# Fitting a nanobody to the small subunit of exodeoxyribonuclease VII

How can a binder cover oily side chains when charged ones lie all around them? This mostly helical site on the small subunit of bacterial exodeoxyribonuclease VII mixes hydrophobic residues with several glutamates and a lysine. Burying the former is favorable, but burying a charge is costly unless it finds a polar partner.

Target sequence: MAKKTTFDFQKQYDALEQITSDFEAGKYNLETGLKKFEEGLKIAQELKTYLEEVEHSIKTIKGKYRELTSETDRDN

Starting nanobody: DVQLQASGGGSVQAGGSLRLSCVASQNIDSLLSMGWYRQVPGSQRERVALIAKTLIIYAGSVEGRFTISRDNAKNSIYLQMNNLKPEDSAVYYCRADLFGEYWGQGTQVTVSS

The predicted pose of the binder on its target:
Amino acid sequence: MAKKTTFDFQKQYDALEQITSDFEAGKYNLETGLKKFEEGLKIAQELKTYLEEVEHSIKTIKGKYRELTSETDRDN
Amino acid sequence: DVQLQASGGGSVQAGGSLRLSCVASQNIDSLLSMGWYRQVPGSQRERVALIAKTLIIYAGSVEGRFTISRDNAKNSIYLQMNNLKPEDSAVYYCRADLFGEYWGQGTQVTVSS
Repeated sequence: MAKKTTFDFQKQYDALEQITSDFEAGKYNLETGLKKFEEGLKIAQELKTYLEEVEHSIKTIKGKYRELTSETDRDN
Repeated sequence: DVQLQASGGGSVQAGGSLRLSCVASQNIDSLLSMGWYRQVPGSQRERVALIAKTLIIYAGSVEGRFTISRDNAKNSIYLQMNNLKPEDSAVYYCRADLFGEYWGQGTQVTVSS
């Protein structure tokens, strides 16, 4: 993983959770609410993109195990 | 509707460098993410680099050689490509994400041995 990003999954998840909690508590007027919604979308997109990257990594690992397993099964 | 203008492609010898630029028609701070993709004939586009609010991701094949950056004042992202290899030859596309995906025109990068 590159160390050039400031991205921290837990920090961004907590920030999104805080925005959601503040909406549920009715803390925002229309103007501030629109800005917070936009901020929330950016955070949600980062989290989604990161999870997709994790999923891709898992599929690559599973593919290598399937390839190894297939070669073993061919000998059976 | 997001319009993207990519530039900076060209021909270089292996080991050389190129810098791609992509200018967006709107404030890039309003976008959810931007990135660079590349495509060789007969293959699907592959993501080379992505930049979002705080997240930056590189394809493993370019990590350490390519750097994505953003300049909000110029509504632009860049891809600095160093130590280029023949396998980096492709058409490079700029992408932006908002409530849909938007693509720039491709710019050809050709790396000779």

Numbering runs sequentially along each chain, not by an antibody scheme. All structures and outcomes here are computed predictions, not measurements.

At the start, the binder's CDR1 loop rests L32 against target L41, K42 and Q45. CDR2 gathers around target E46, with binder L55 also reaching F7, T49 and Y50. In CDR3, F99 meets target L41, while framework R47 forms a salt bridge with target E53. Each variant mutates the binder and is compared with the baseline, the best design so far.

## CDR1 and CDR2 along the helix

What consequence do L to I at position 31 and K to Y at position 53 have for binding?

Result: Predicted binding becomes stronger, and both mutations enter the baseline. Binder K53 lay against target K42 and I43, its backbone hydrogen-bonded to E46. Y53 rests against all three and hydrogen-bonds to target E39. Position 31 only grazes K42 either way. Elsewhere, binder L50 loses target T49, and T54 loses its backbone bond to target F7. Replacing a positive charge beside K42 with a ring bearing a hydroxyl plausibly helps, though neither mutation is tested alone.

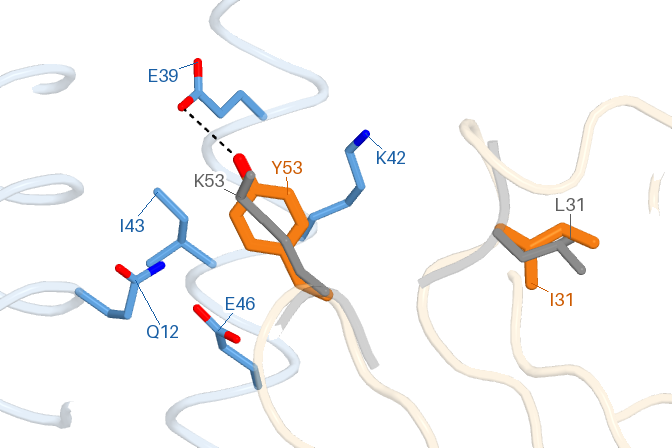
K to Y at 53 and L to I at 31 near target E39, K42, I43 and E46, with old side chains gray, new ones orange and target residues blue. Dashes in these pictures mark polar contacts in a single prediction; the discussion ignores those that don't recur across predictions.

Would D to S at position 29, A to L at 52 and I to S at 57 make a stronger or a weaker candidate?

Result: Much weaker, the model suggests, so the baseline stays. The variant cannot be placed reliably on the target. Serine lacks the charge for binder D29's salt bridge to target K42 and offers less surface than I57 to target E53. Leucine may crowd the spot where A52 meets target E46.

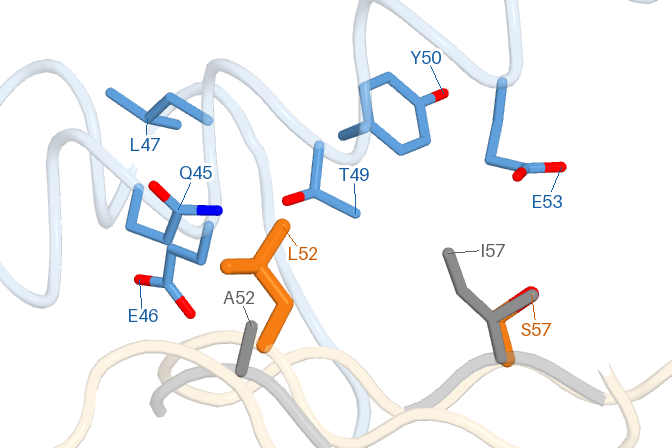
A to L at 52 and I to S at 57, overlaid on the baseline pose near target E46 and E53.

Would the binder bind better or worse after D to Q at position 29, A to H at 52 and L to V at 55?

Result: Far worse, by prediction, with no dependable binding arrangement. Again the charge facing target K42 disappears and a bulky residue replaces alanine beside target E46. Valine may also be too short to span target F7, T49 and Y50.

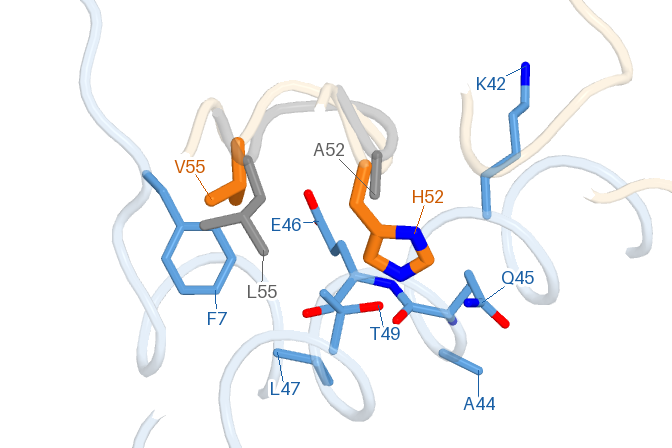
L to V at 55 and A to H at 52, overlaid on the baseline pose near target F7 and E46.

What do S to K at position 30 and L to W at 55 do to binding?

Result: Computed binding weakens. Binder K30 turns a faint contact with target E38 into a salt bridge. W55 keeps target F7, T49 and Y50, but gives up E46 for T5 and T6. The binder moves, engaging target K3 while its I57 leaves target E53. These new contacts apparently fail to repay the lost fit, and neither mutation is kept.

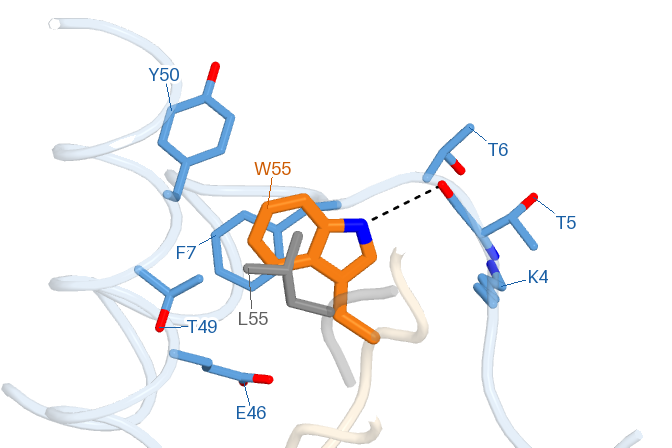
L to W at 55 beside target T5, T6, F7, T49 and Y50.

## CDR2 and its neighboring loops

Is a variant with Y to A at position 53 and T to K at 54 a stronger or a weaker candidate?

Result: It is predicted to be much weaker. Binder A53 still touches target K42 and E46 but loses I43 and the bond to E39. K54 reaches target F7 and Q12, yet lacks threonine's side-chain hydrogen bond to E46. Binder D29 also loses its salt bridge. A positive charge near glutamate is evidently no guarantee of a good pairing.

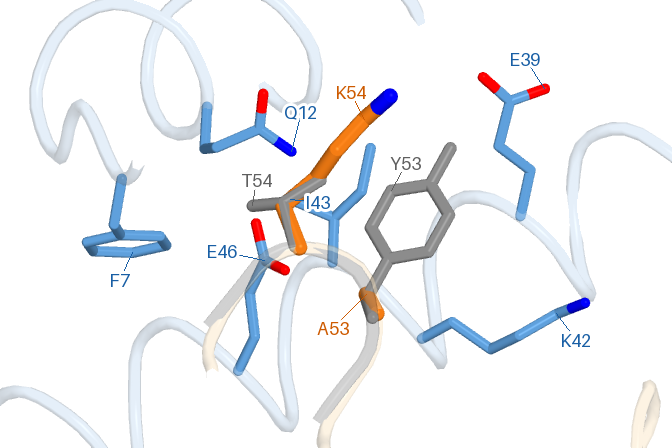
Y to A at 53 and T to K at 54 among target F7, Q12, E39, I43 and E46.

Does the binder fare better or worse with S to Y at position 30, L to T at 55 and F to I at 99?

Result: Far worse in the model, which finds no convincing placement. Binder S30 and F99 only brush target E38 and L41 in the baseline, whereas L55 is well surrounded. Putting small, polar threonine against target F7 and Y50 is therefore a likely cost, though not an isolated one.

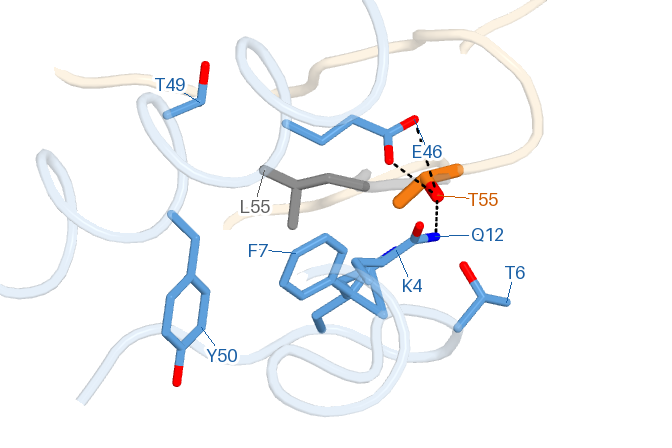
L to T at 55 near target F7, E46, T49 and Y50.

How do L to W at position 55 and I to T at 57 affect binding?

Result: Expected binding becomes much weaker, and the docking is uncertain. Tryptophan may be too large for leucine's place between target F7 and Y50, while threonine offers less hydrocarbon to lie along target E53.

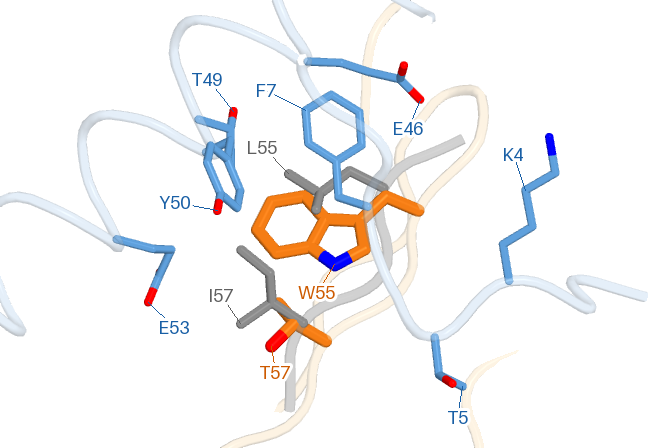
L to W at 55 and I to T at 57 near target F7, Y50 and E53.

Would L to N at position 32 and L to I at 55 strengthen or weaken the candidate?

Result: They weaken it greatly, according to the prediction. Binder N32 keeps target Q45 but loses L41 and K42, and I55 loses target T49. Binder T54 gains contact with target E46, but A52 leaves it and Y53 loses its bond to E39. Isoleucine branches closer to the backbone than leucine, so shape may matter as well as oiliness.

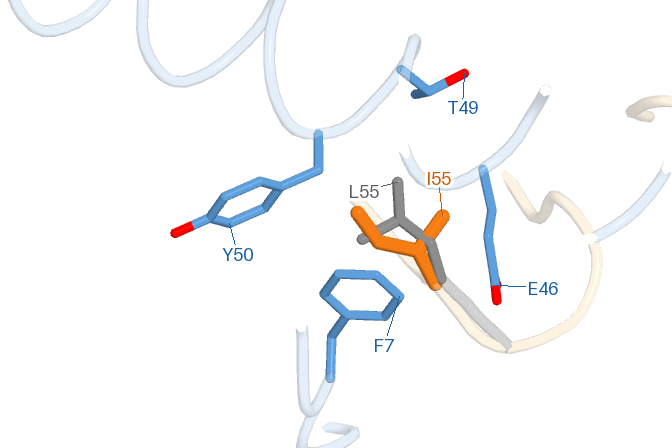
L to I at 55 with target F7, E46, T49 and Y50.

Would binding be better or worse after A to S at position 52 and Y to H at 53?

Result: Far worse, as modeled. Binder S52 gains a hydrogen bond to target E46, and L50 regains target T49. However, H53 loses target I43 and the bond to E39, and D29's salt bridge goes. Histidine's shorter reach may explain part of the loss.

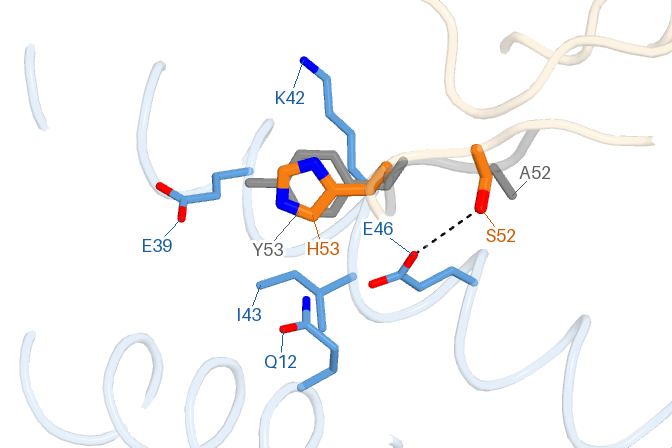
Y to H at 53 and A to S at 52 near target E39, K42, I43 and E46.

What follows for binding from I to V at position 31, Y to F at 53 and T to E at 54?

Result: Predicted binding falls sharply, with no trustworthy complex. Phenylalanine lacks the hydroxyl that bonds to target E39, and glutamate replaces a hydrogen-bond donor to target E46 with a like charge. Position 31 has only a glancing contact with target K42 to lose.

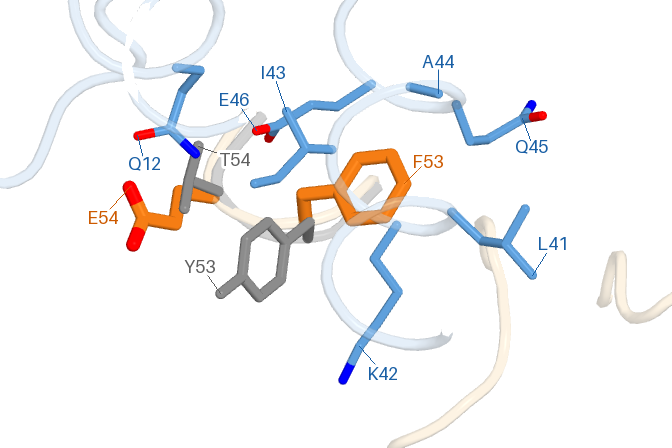
Y to F at 53 and T to E at 54, overlaid on the baseline pose near target K42, I43 and E46.

## CDR1 and the edges of the site

Do D to Y at position 29, S to K at 30 and S to T at 33 give a stronger or a weaker candidate?

Result: Weaker, the calculation suggests, and the baseline stands. Binder Y29 loses aspartate's bonds to target K42, and K30 only skims target E38 and K42. T33 trades a faint touch on target Q45 for a hydrogen bond to T49. The binder repositions, bringing its I31 against K42 but pulling L32 off target L41, K42 and Q45, apparently a poor exchange.

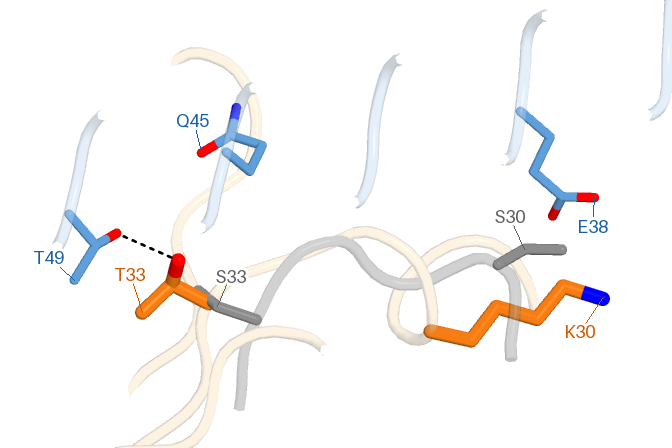
S to T at 33 and S to K at 30 near target E38, Q45 and T49.

Would the binder do better or worse after S to L at position 30 and T to S at 54?

Result: Far worse, by prediction, and its position on the target is unresolved. Leucine puts an oily group near target E38, while serine keeps a hydroxyl that could bond to target E46. The baseline contacts do not explain so large a loss.

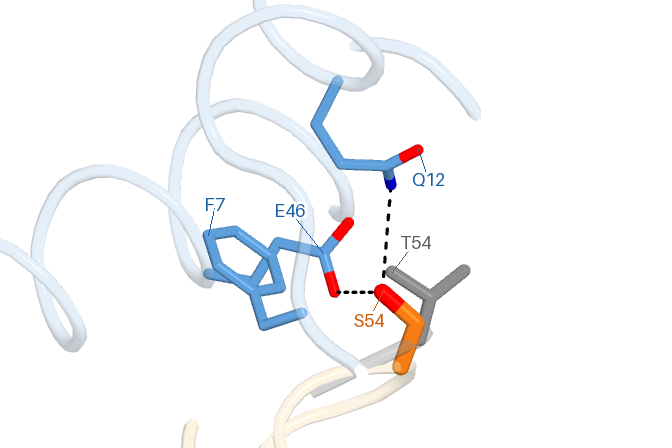
T to S at 54 near target F7, Q12 and E46.

What happens to binding with D to G at position 29, Y to L at 53 and L to I at 55?

Result: It is expected to become much weaker, and no reliable arrangement emerges. Glycine cannot form the salt bridge to target K42, leucine cannot reproduce tyrosine's bond to target E39, and isoleucine changes the shape facing target F7 and Y50.

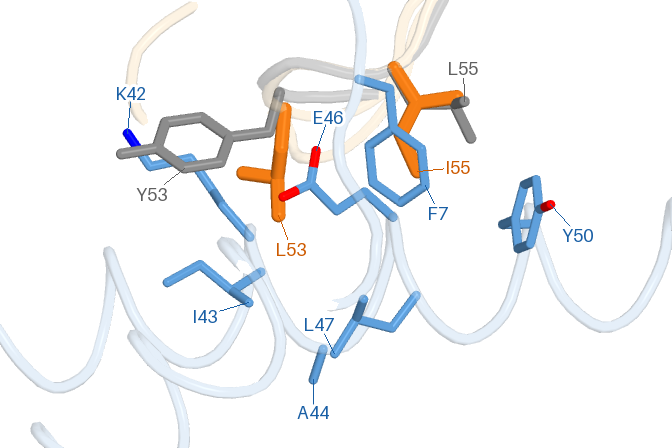
Y to L at 53 and L to I at 55, overlaid on the baseline pose near target F7, I43, E46 and Y50.

Would S to W at position 30, I to F at 31 and L to R at 98 make a stronger or a weaker candidate?

Result: Stronger, the model suggests, and all three mutations enter the baseline. Binder L98 had no lasting target contact, whereas R98 forms a salt bridge with target E38. W30 makes no consistent contact, and F31 still only grazes target K42. The added charge pair is the likeliest explanation, though the aromatic residues could influence CDR1's shape.

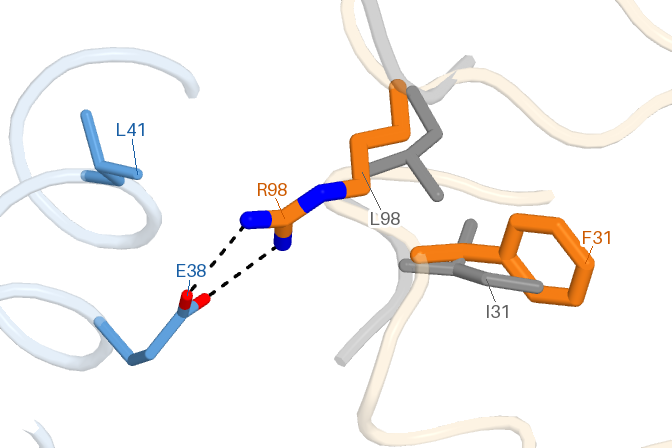
L to R at 98 and I to F at 31 near target E38 and L41.

## The CDR2 core and its flanks

Is binding better or worse after A to H at position 52, Y to R at 53 and L to T at 55?

Result: Far worse in the prediction, which yields no credible placement. Histidine may crowd target E46, arginine returns a positive charge beside target K42, and threonine shrinks the hydrophobic surface facing target F7 and Y50.

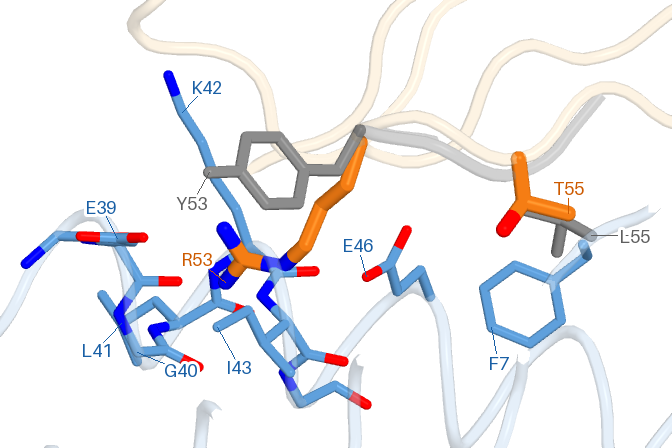
Y to R at 53 and L to T at 55, overlaid on the baseline pose near target F7, K42 and E46.

What effect do L to F at position 55 and F to W at 99 have on binding?

Result: Computed binding becomes much weaker. Binder F55 keeps target F7, E46 and Y50, but loses T49 and the backbone bond to E46. W99 meets target L41 as phenylalanine did. Binder Y53 and T54 gain contacts, while A52 leaves E46. A rigid ring at 55 may distort the loop's fit.

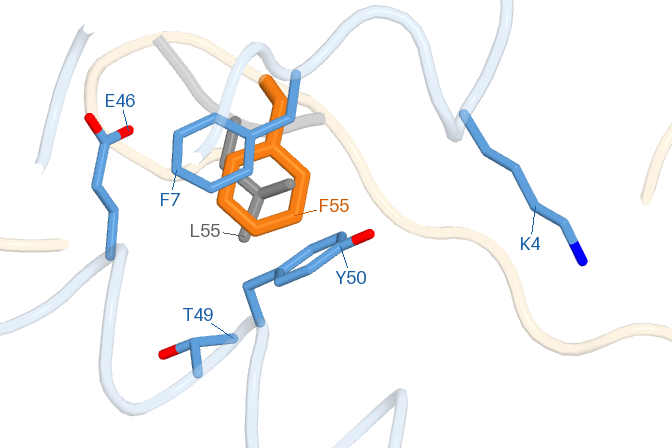
L to F at 55 beside target F7, E46, T49 and Y50.

Do L to D at position 32, Y to L at 53 and I to S at 57 strengthen or weaken the candidate?

Result: They are predicted to weaken it greatly. Binder D32 loses target L41 and K42, and L53 trades tyrosine's contacts for a backbone bond to target E46. S57 hydrogen-bonds to target E53 and F31's backbone to K42, but F99 leaves L41 and R98 approaches K42's like charge. The new polar bonds seem unable to replace the lost hydrophobic cover.

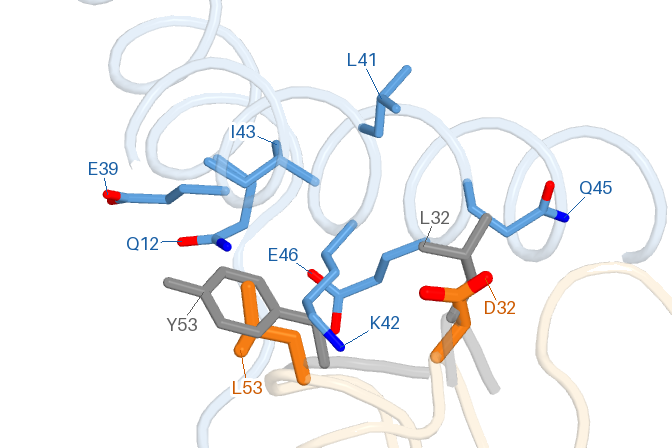
Y to L at 53 and L to D at 32 near target E39, L41, K42, I43 and Q45.

## The whole interface

The best design carries S to W at position 30, L to F at 31 (by way of I), K to Y at 53 and L to R at 98. It is predicted to bind far better than the start, with a confidently modeled interface.

Final nanobody: DVQLQASGGGSVQAGGSLRLSCVASQNIDWFLSMGWYRQVPGSQRERVALIAYTLIIYAGSVEGRFTISRDNAKNSIYLQMNNLKPEDSAVYYCRADRFGEYWGQGTQVTVSS

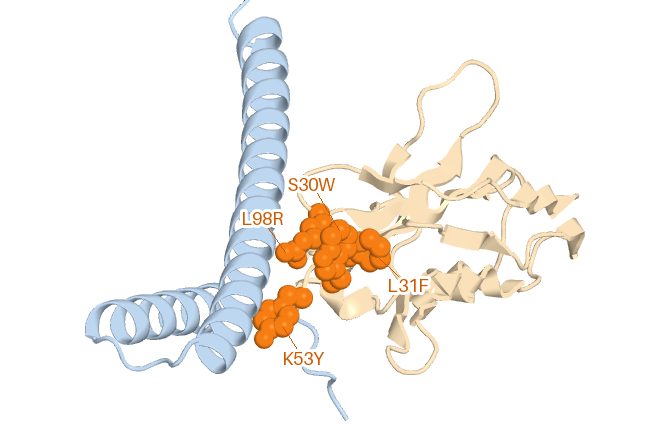
The final complex, with the target pale blue, the binder pale orange and side chains that differ from the start as orange spheres.

Because mutations always come in groups, preferences at individual positions are inferences. The predictions favor a close-fitting CDR2 around target E46: small A52, a hydroxyl from T54, and L55 spanning target F7, T49 and Y50. At binder position 53 they favor tyrosine, whose ring covers target K42 and I43 while its hydroxyl reaches E39.

Around this core, they favor hydrophobic binder residues L32 and F99 against target L41, and I57 along target E53. Opposite charges complete the interface, pairing binder D29 with target K42, R47 with target E53, and R98 with target E38. Binder positions 30 and 31 make little contact and can accommodate aromatic rings.

The predictions argue against reshaping L55, enlarging A52, removing D29's charge, or making positions 32 and 57 polar. A new hydrogen bond or salt bridge appears most useful when the existing fit survives.